Scientist: The target is a transglycosylase SLT domain-containing protein from Gammaproteobacteria, possibly just one domain of it: MKGVAFGISLSLIPLSSMAADCFDMAGRDYKIDPDLLRAISWQESRFKIDAIGRNPVTGYGSGLMQIDSQHFNELSRYGIKPDHLLSDACLNIYTGAYYLAQA

The starting design is a 77-residue minibinder: MEIDMRLLRVAQKVLQKLIRRHERGGEVDEAQVRSVITHFEKWVAHVEKTANPEEKKEIKEMKKTIRKGKKLLKKLQ

The predicted pose of the binder on its target:
Amino acid sequence: MKGVAFGISLSLIPLSSMAADCFDMAGRDYKIDPDLLRAISWQESRFKIDAIGRNPVTGYGSGLMQIDSQHFNELSRYGIKPDHLLSDACLNIYTGAYYLAQA
Amino acid sequence: MEIDMRLLRVAQKVLQKLIRRHERGGEVDEAQVRSVITHFEKWVAHVEKTANPEEKKEIKEMKKTIRKGKKLLKKLQ
Repeated sequence: MKGVAFGISLSLIPLSSMAADCFDMAGRDYKIDPDLLRAISWQESRFKIDAIGRNPVTGYGSGLMQIDSQHFNELSRYGIKPDHLLSDACLNIYTGAYYLAQA
Repeated sequence: MEIDMRLLRVAQKVLQKLIRRHERGGEVDEAQVRSVITHFEKWVAHVEKTANPEEKKEIKEMKKTIRKGKKLLKKLQ
């Protein structure tokens, strides 16, 4: 059951869509252990893609990695809109990995 | 999400799990241990700059965990 996509046809199960785990991809690209990224996402959002977390000092966090609203001006210069951080799991995870790597 | 004590506690738990798994005879991936230690150390250094005395005490315990992780890493090499 895990790793089996229930779709219309088995011939239409794209390899890229089955187990495309953005934690693994972002971890490879940013050299951060993917399980560490998963643990952070669990702590931040409990894996809820549209989570909103209040922070009275810095604003609020958005999505799987709780991307802080203080970064939104910078992200908009890259063409990344706040709504996308709540709907695009891969974008959110990549964005989180980016800021984690900046330390 | 910020690089703060909450993040350090997550990294601490992850590294502790890897150490305990090895101590119980389980297989542990060298690349995983190396990556976790590398980032945990960087984040500790970042947070330590502004840590209060209670946080510095907790960071001291985290540094002990990092030392254990480095010993594990050496065994896996």

How does it sit?

Colleague: All the structures and binding effects we discuss are computed, not measured. In the binder's opening loop, M1 rests among target E44, M65, Q66, G96 and L100. The first helix lays L7, V10 and V14 along a largely nonpolar patch that includes target L36, A39, I40 and L100. The second brings W43 to that patch, while its Q32, S35, V36 and H39 meet the target's stretch from K31 to D35. We compare each mutant with the parent, meaning the best design so far.

Scientist: Binder W43 lies against target L36, I40 and L100 and hydrogen-bonds to the L100 backbone. True or false: relative to the parent, W43A would favor binding.

Colleague: False; it is predicted to disfavor binding strongly. The mutant has no reliable placement on the target. Alanine probably cannot replace either the ring's broad nonpolar surface or its hydrogen bond donor.

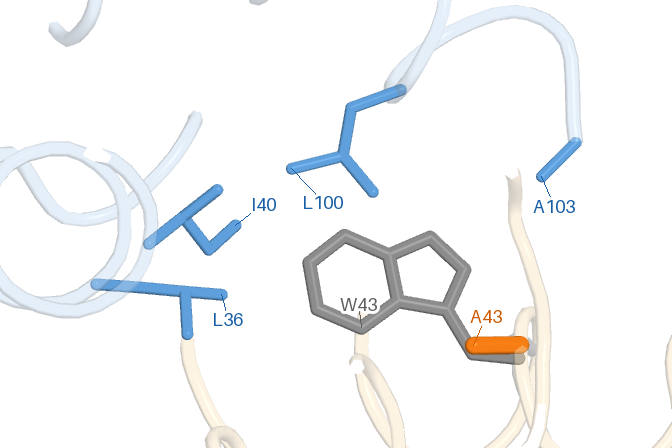
Binder change W43A, with the old side chain gray, the new one orange, and target L36, I40, L100 and A103 blue. Only one of the repeated predictions is pictured each time, with dashes for its possible hydrogen bonds; the text follows the consensus of the predictions, so the two can differ.

Scientist: Binder A11 only grazes target L36. How does A11I compare with the parent?

Colleague: It probably underperforms by a wide margin. I11 does settle against target L36, but binder V14 loses its hold on that residue. The added bulk may displace an existing contact to make its own.

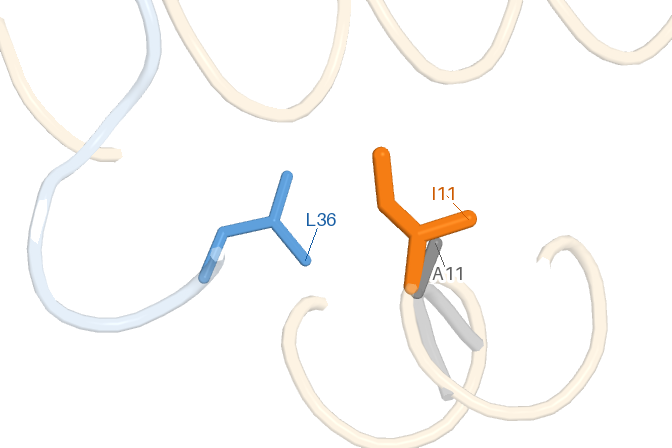
Binder change A11I beside target L36.

Scientist: Binder Q32 hydrogen-bonds to target D33 and D35 and leans on D33. Is the effect of Q32Y on affinity positive, negative, or null?

Colleague: Strongly negative in the prediction, and no dependable bound arrangement emerges. Glutamine's flexible amide can donate hydrogen bonds to both aspartates, which a rigid tyrosine ring probably cannot reproduce.

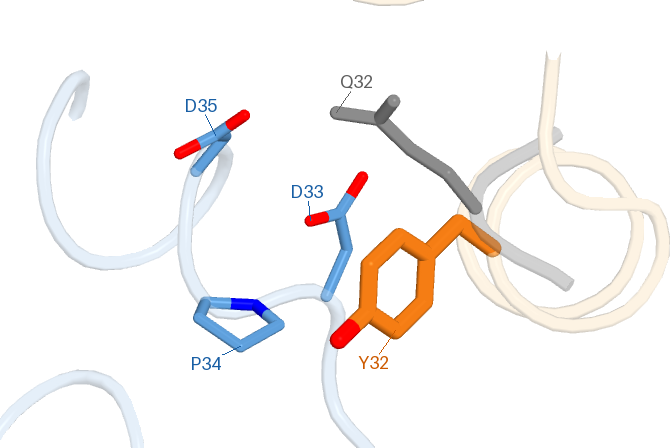
Binder change Q32Y with target D33, P34 and D35.

Scientist: Binder L7 nestles against target I40 and L100. True or false: L7F would favor binding.

Colleague: False; binding is expected to be much weaker, and where the mutant sits is uncertain. Phenylalanine is still nonpolar, so the likely trouble is fitting a larger, flat ring into space that suits leucine.

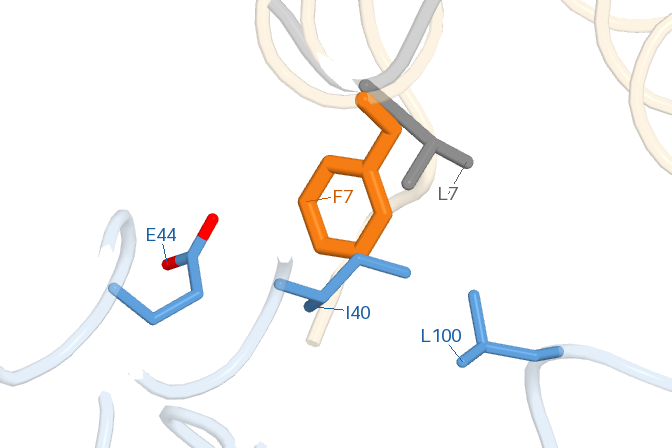
Binder change L7F with target I40, E44 and L100.

Scientist: Binder V14 rests on target L36. Evaluate V14I against the parent.

Colleague: It probably falls far short. Although larger, I14 only brushes target L36, while binder M1 gains a backbone hydrogen bond to target D68. The extra carbon may nudge the helix out of its close fit.

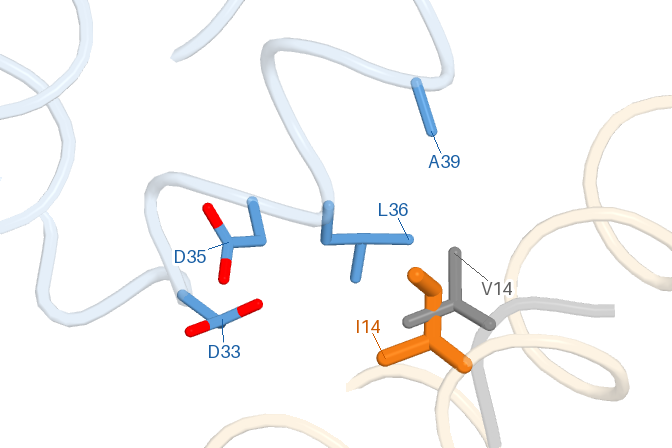
Binder change V14I with target D33, D35, L36 and A39.

Scientist: Binder R6 forms a salt bridge with target E44. Is the effect of R6L positive, negative, or null?

Colleague: Negative, with a large predicted loss of affinity. L6 makes no lasting contact with the target. Leucine has neither arginine's reach nor its positive charge, which suggests that pairing with this glutamate matters.

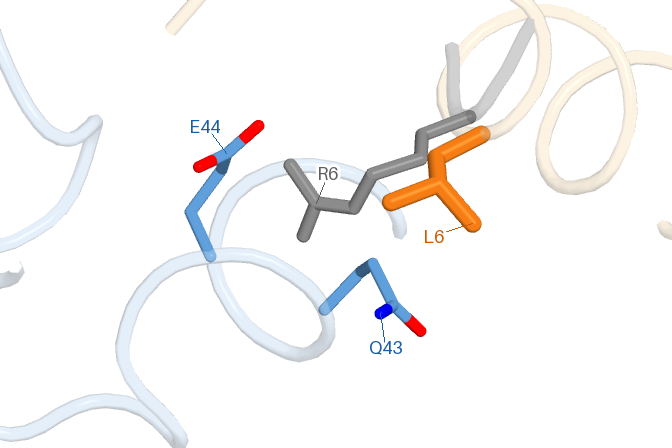
Binder change R6L with target Q43 and E44.

Scientist: Binder E2 hydrogen-bonds to target Q70 but lies near target D68, another negative charge. True or false: E2L would favor binding.

Colleague: False; predicted binding is about the same, so the parent stays. L2 lightly skims target N55, T58, D68 and Q70. Relief from charge repulsion may offset the lost hydrogen bond.

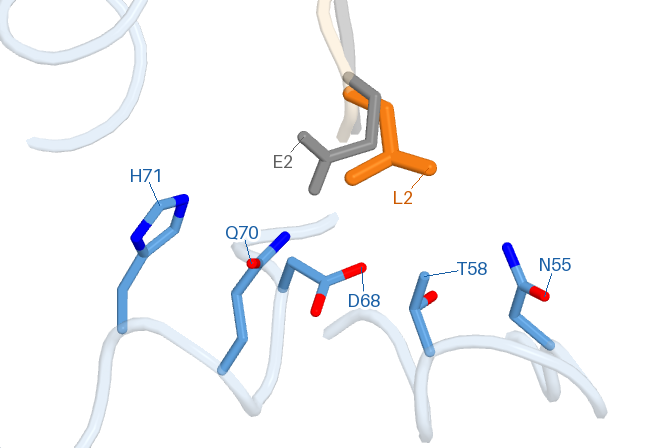
Binder change E2L with target N55, T58, D68, Q70 and H71.

Scientist: Binder V10 sits against target A39, I40 and Q43. How does V10T measure up?

Colleague: It probably outperforms the parent, and the change is carried forward. T10 meets the same target residues, so the contacts don't explain the gain. Threonine keeps valine's branched shape, and its hydroxyl might be more comfortable beside the target's polar Q43.

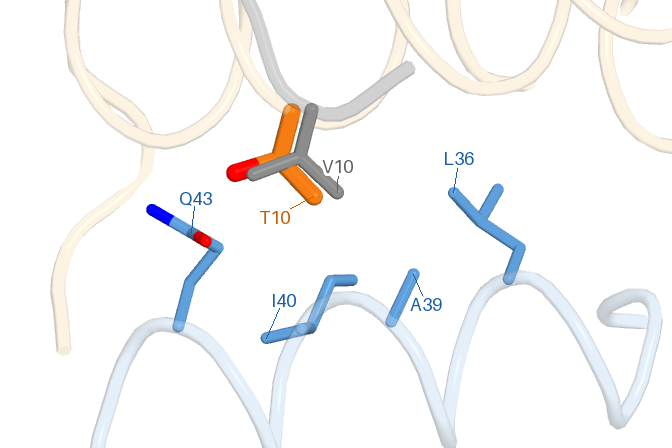
Binder change V10T with target L36, A39, I40 and Q43.

Scientist: In this parent, binder L7 still contacts target I40 and L100. Is the effect of L7K positive, negative, or null?

Colleague: The computed effect is negative. K7 forms a salt bridge with target E44 and keeps L100, but leaves I40. Binder M1 gains a backbone hydrogen bond to target H71 while losing E44 and Q66. Binder I3 reaches target L100, and binder D4 comes near the like-charged target E44. The salt bridge apparently cannot pay for the lost packing and rearranged loop.

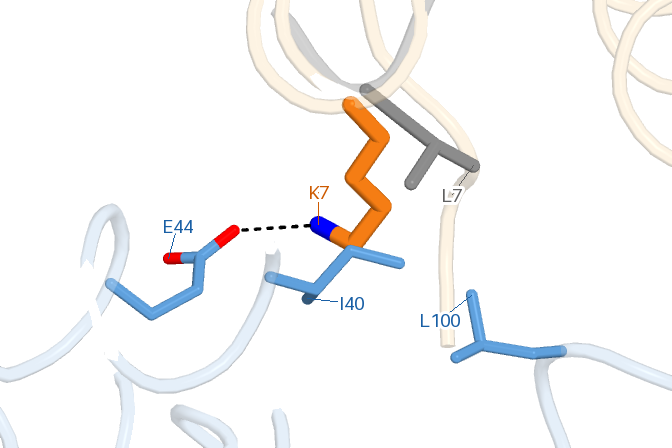
Binder change L7K with target I40, E44 and L100.

Scientist: Back to binder E2, bonded to target Q70 and close to D68. True or false: E2Y would favor binding.

Colleague: False; it is predicted to disfavor binding. Y2 hardly reaches target Q70, and binder M1 stops packing against target Q66. Since leucine also gives up the hydrogen bond and is tolerated, the ring's effect on its neighbor is the likelier cause.

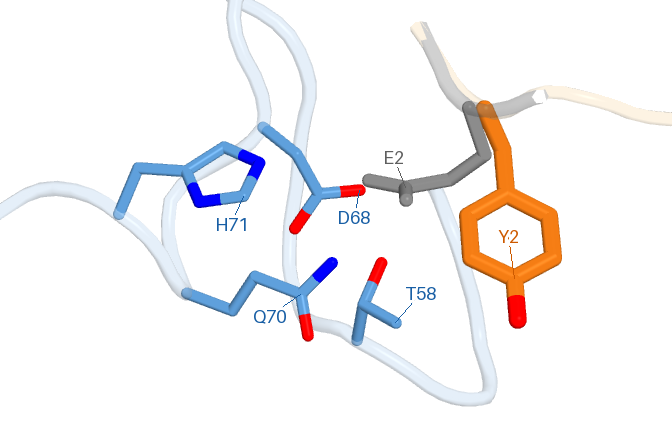
Binder change E2Y with target T58, D68, Q70 and H71.

Scientist: Binder V47, in the second helix, has no persistent contact with the target. Evaluate V47A.

Colleague: It probably does much worse than the parent. A47 makes no lasting contact either, yet the binder docks differently. Direct contacts don't explain this; valine may help hold the binder's helices in position.

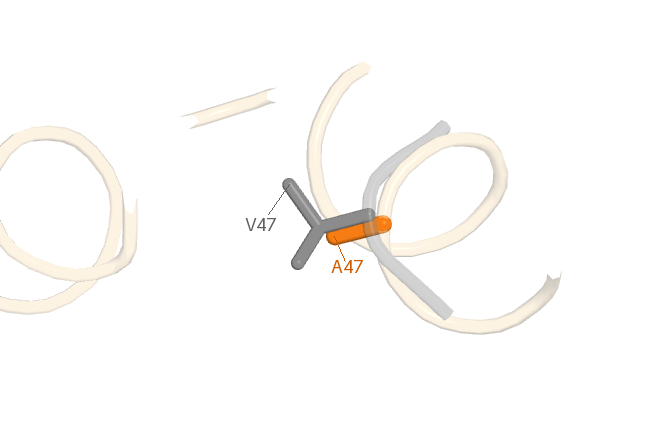
Binder change V47A, with the old binder laid onto the new pose and no target residue near enough to draw.

Scientist: With T10 in place, binder Q32 still hydrogen-bonds to target D33 and D35. Is Q32Y positive, negative, or null here?

Colleague: Negative, with much lower modelled affinity. Y32 lies against target D33, D35 and L36, but without those hydrogen bonds. Binder S35 also loses its bond to the target's D33 backbone, and binder M1 leaves target G96. Covering this acidic spot seems a poor substitute for hydrogen bonding to it.

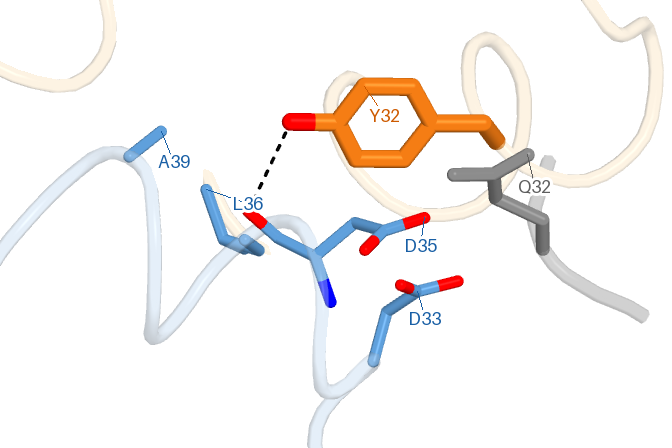
Binder change Q32Y with target D33, D35, L36 and A39.

Scientist: E2D shortens the binder's acidic side chain beside target D68 and Q70. True or false: it would favor binding.

Colleague: False; binding is expected to be essentially unaffected, and E2 is retained. D2 keeps both the hydrogen bond to target Q70 and the like charge near D68, which may explain the tie. Binder I3 picks up target L100 without evident benefit.

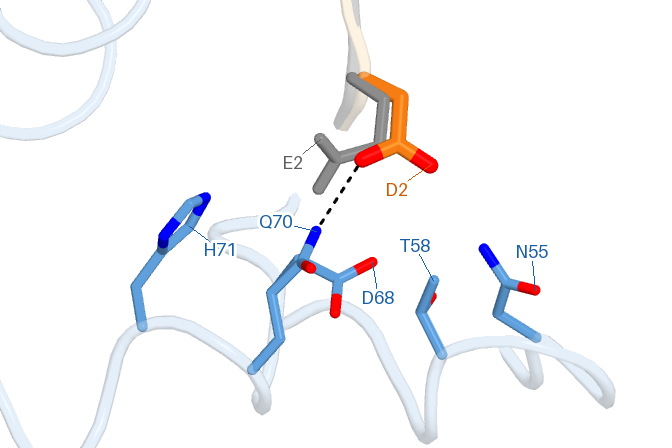
Binder change E2D with target N55, T58, D68, Q70 and H71.

Scientist: How does E2F compare, replacing that same partner of target Q70 with phenylalanine?

Colleague: It probably underperforms the parent badly. F2 makes only glancing contact with target Q70, and binder M1 again loses its packing against target Q66. Both aromatic mutants share that loss, suggesting that rings here unsettle the loop. The contacts don't show why phenylalanine costs more than tyrosine.

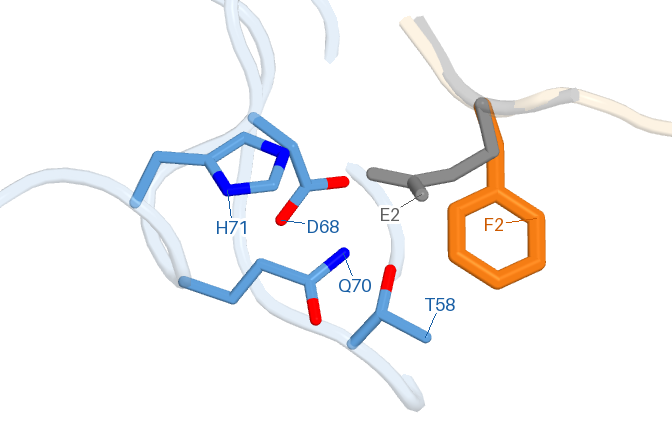
Binder change E2F with target T58, D68, Q70 and H71.

Scientist: Binder M1 touches target E44, M65, Q66, G96 and L100, with a backbone-to-backbone hydrogen bond to Q66. Is the effect of M1K positive, negative, or null?

Colleague: Sharply negative, by prediction, and the mutant cannot be placed with confidence. Even with target E44 nearby, this partly nonpolar pocket is probably a costly place to bury a charge.

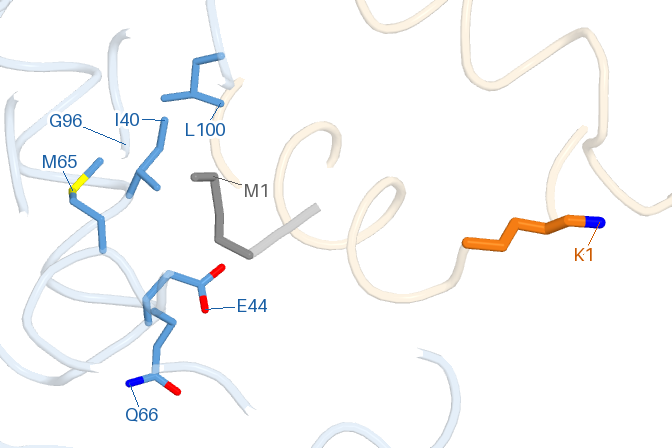
Binder change M1K, laid onto the earlier design's pose, with target I40, E44, M65, Q66, G96 and L100.

Scientist: Take the same methionine, in its pocket by target M65 and Q66. True or false: M1P would favor binding.

Colleague: True, as predicted, and this mutant becomes the parent. P1 keeps target E44, M65, G96 and L100 and adds I40, though it gives up Q66, hydrogen bond included. Binder I3 gains target L100, and binder H39 bonds to the target's K31 backbone. A compact, uncharged ring may seat well here while stiffening the end of the chain.

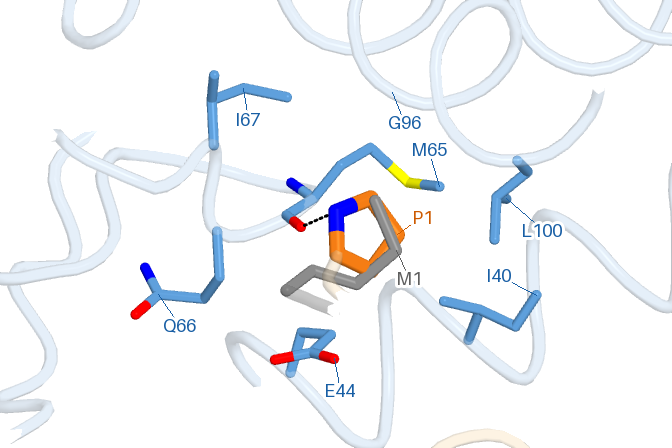
Binder change M1P with target I40, E44, M65, Q66, G96 and L100.

Scientist: Now that the parent has P1, evaluate L7K, again replacing the leucine against target I40 and L100.

Colleague: It probably trails the parent by a long way. K7 pairs with target E44 and keeps L100 but loses I40. Binder K42 gains a hydrogen bond to the target's A103 backbone, yet binder P1 loses target I40, E44 and M65. In both parents, lysine here seems to pull the first residue partly out of its pocket.

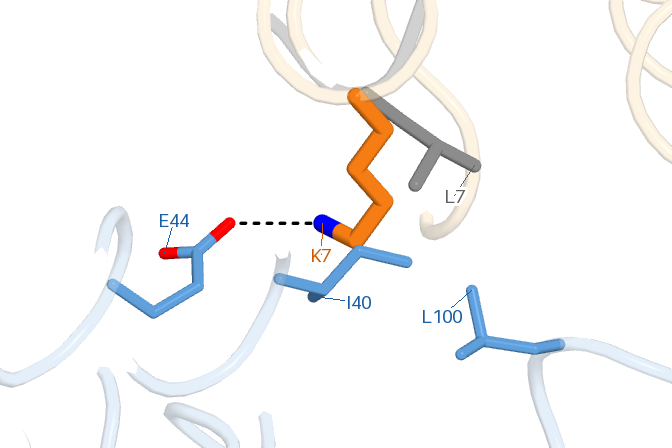
Binder change L7K in the P1 parent, with target I40, E44 and L100.

Scientist: Binder H39 leans on target I32 and hydrogen-bonds to the target's K31 backbone. Is the effect of H39S positive, negative, or null?

Colleague: Positive for predicted affinity, and the change is kept. S39 only skims target K31, I32 and L36, and binder V36 loses its packing against L36. However, binder W43 now reaches target I32. The smaller side chain may make room for the tryptophan to settle more fully.

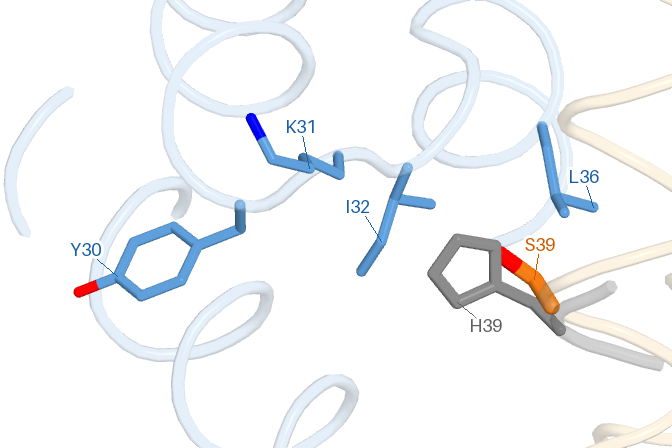
Binder change H39S with target Y30, K31, I32 and L36.

Scientist: Which design is best overall?

Colleague: The one combining M1P, V10T and H39S, which is predicted to bind far better than the start and has a confidently modelled interface: PEIDMRLLRTAQKVLQKLIRRHERGGEVDEAQVRSVITSFEKWVAHVEKTANPEEKKEIKEMKKTIRKGKKLLKKLQ

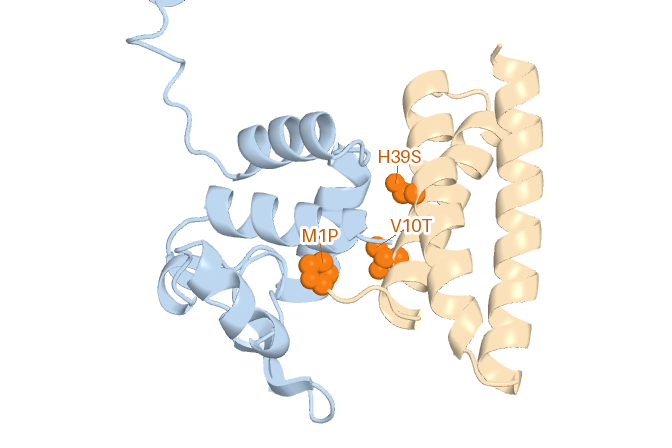
The whole final complex, with the target pale blue, the binder pale orange, and the side chains from M1P, V10T and H39S as orange spheres.

Scientist: What does this target want from a binder?

Colleague: The predictions favor closely fitted nonpolar side chains over target I32, L36, I40 and L100, supplied by binder W43, L7 and V14, with proline at position 1 in the pocket by target M65. Around them, they favor polar partners for the target's acids: binder R6 for E44, and binder Q32 for D33 and D35. Threonine is preferred to valine at binder position 10, and the small serine to histidine at 39. Position 2 accepts glutamate, aspartate or leucine.

On the binder, the predictions argue against extra bulk at 7, 11 and 14, aromatic rings at 2 and 32, and lysine at 1 or 7, even where it makes a salt bridge. They also favor leaving W43 and V47 at full size, although that valine makes no lasting contact with the target.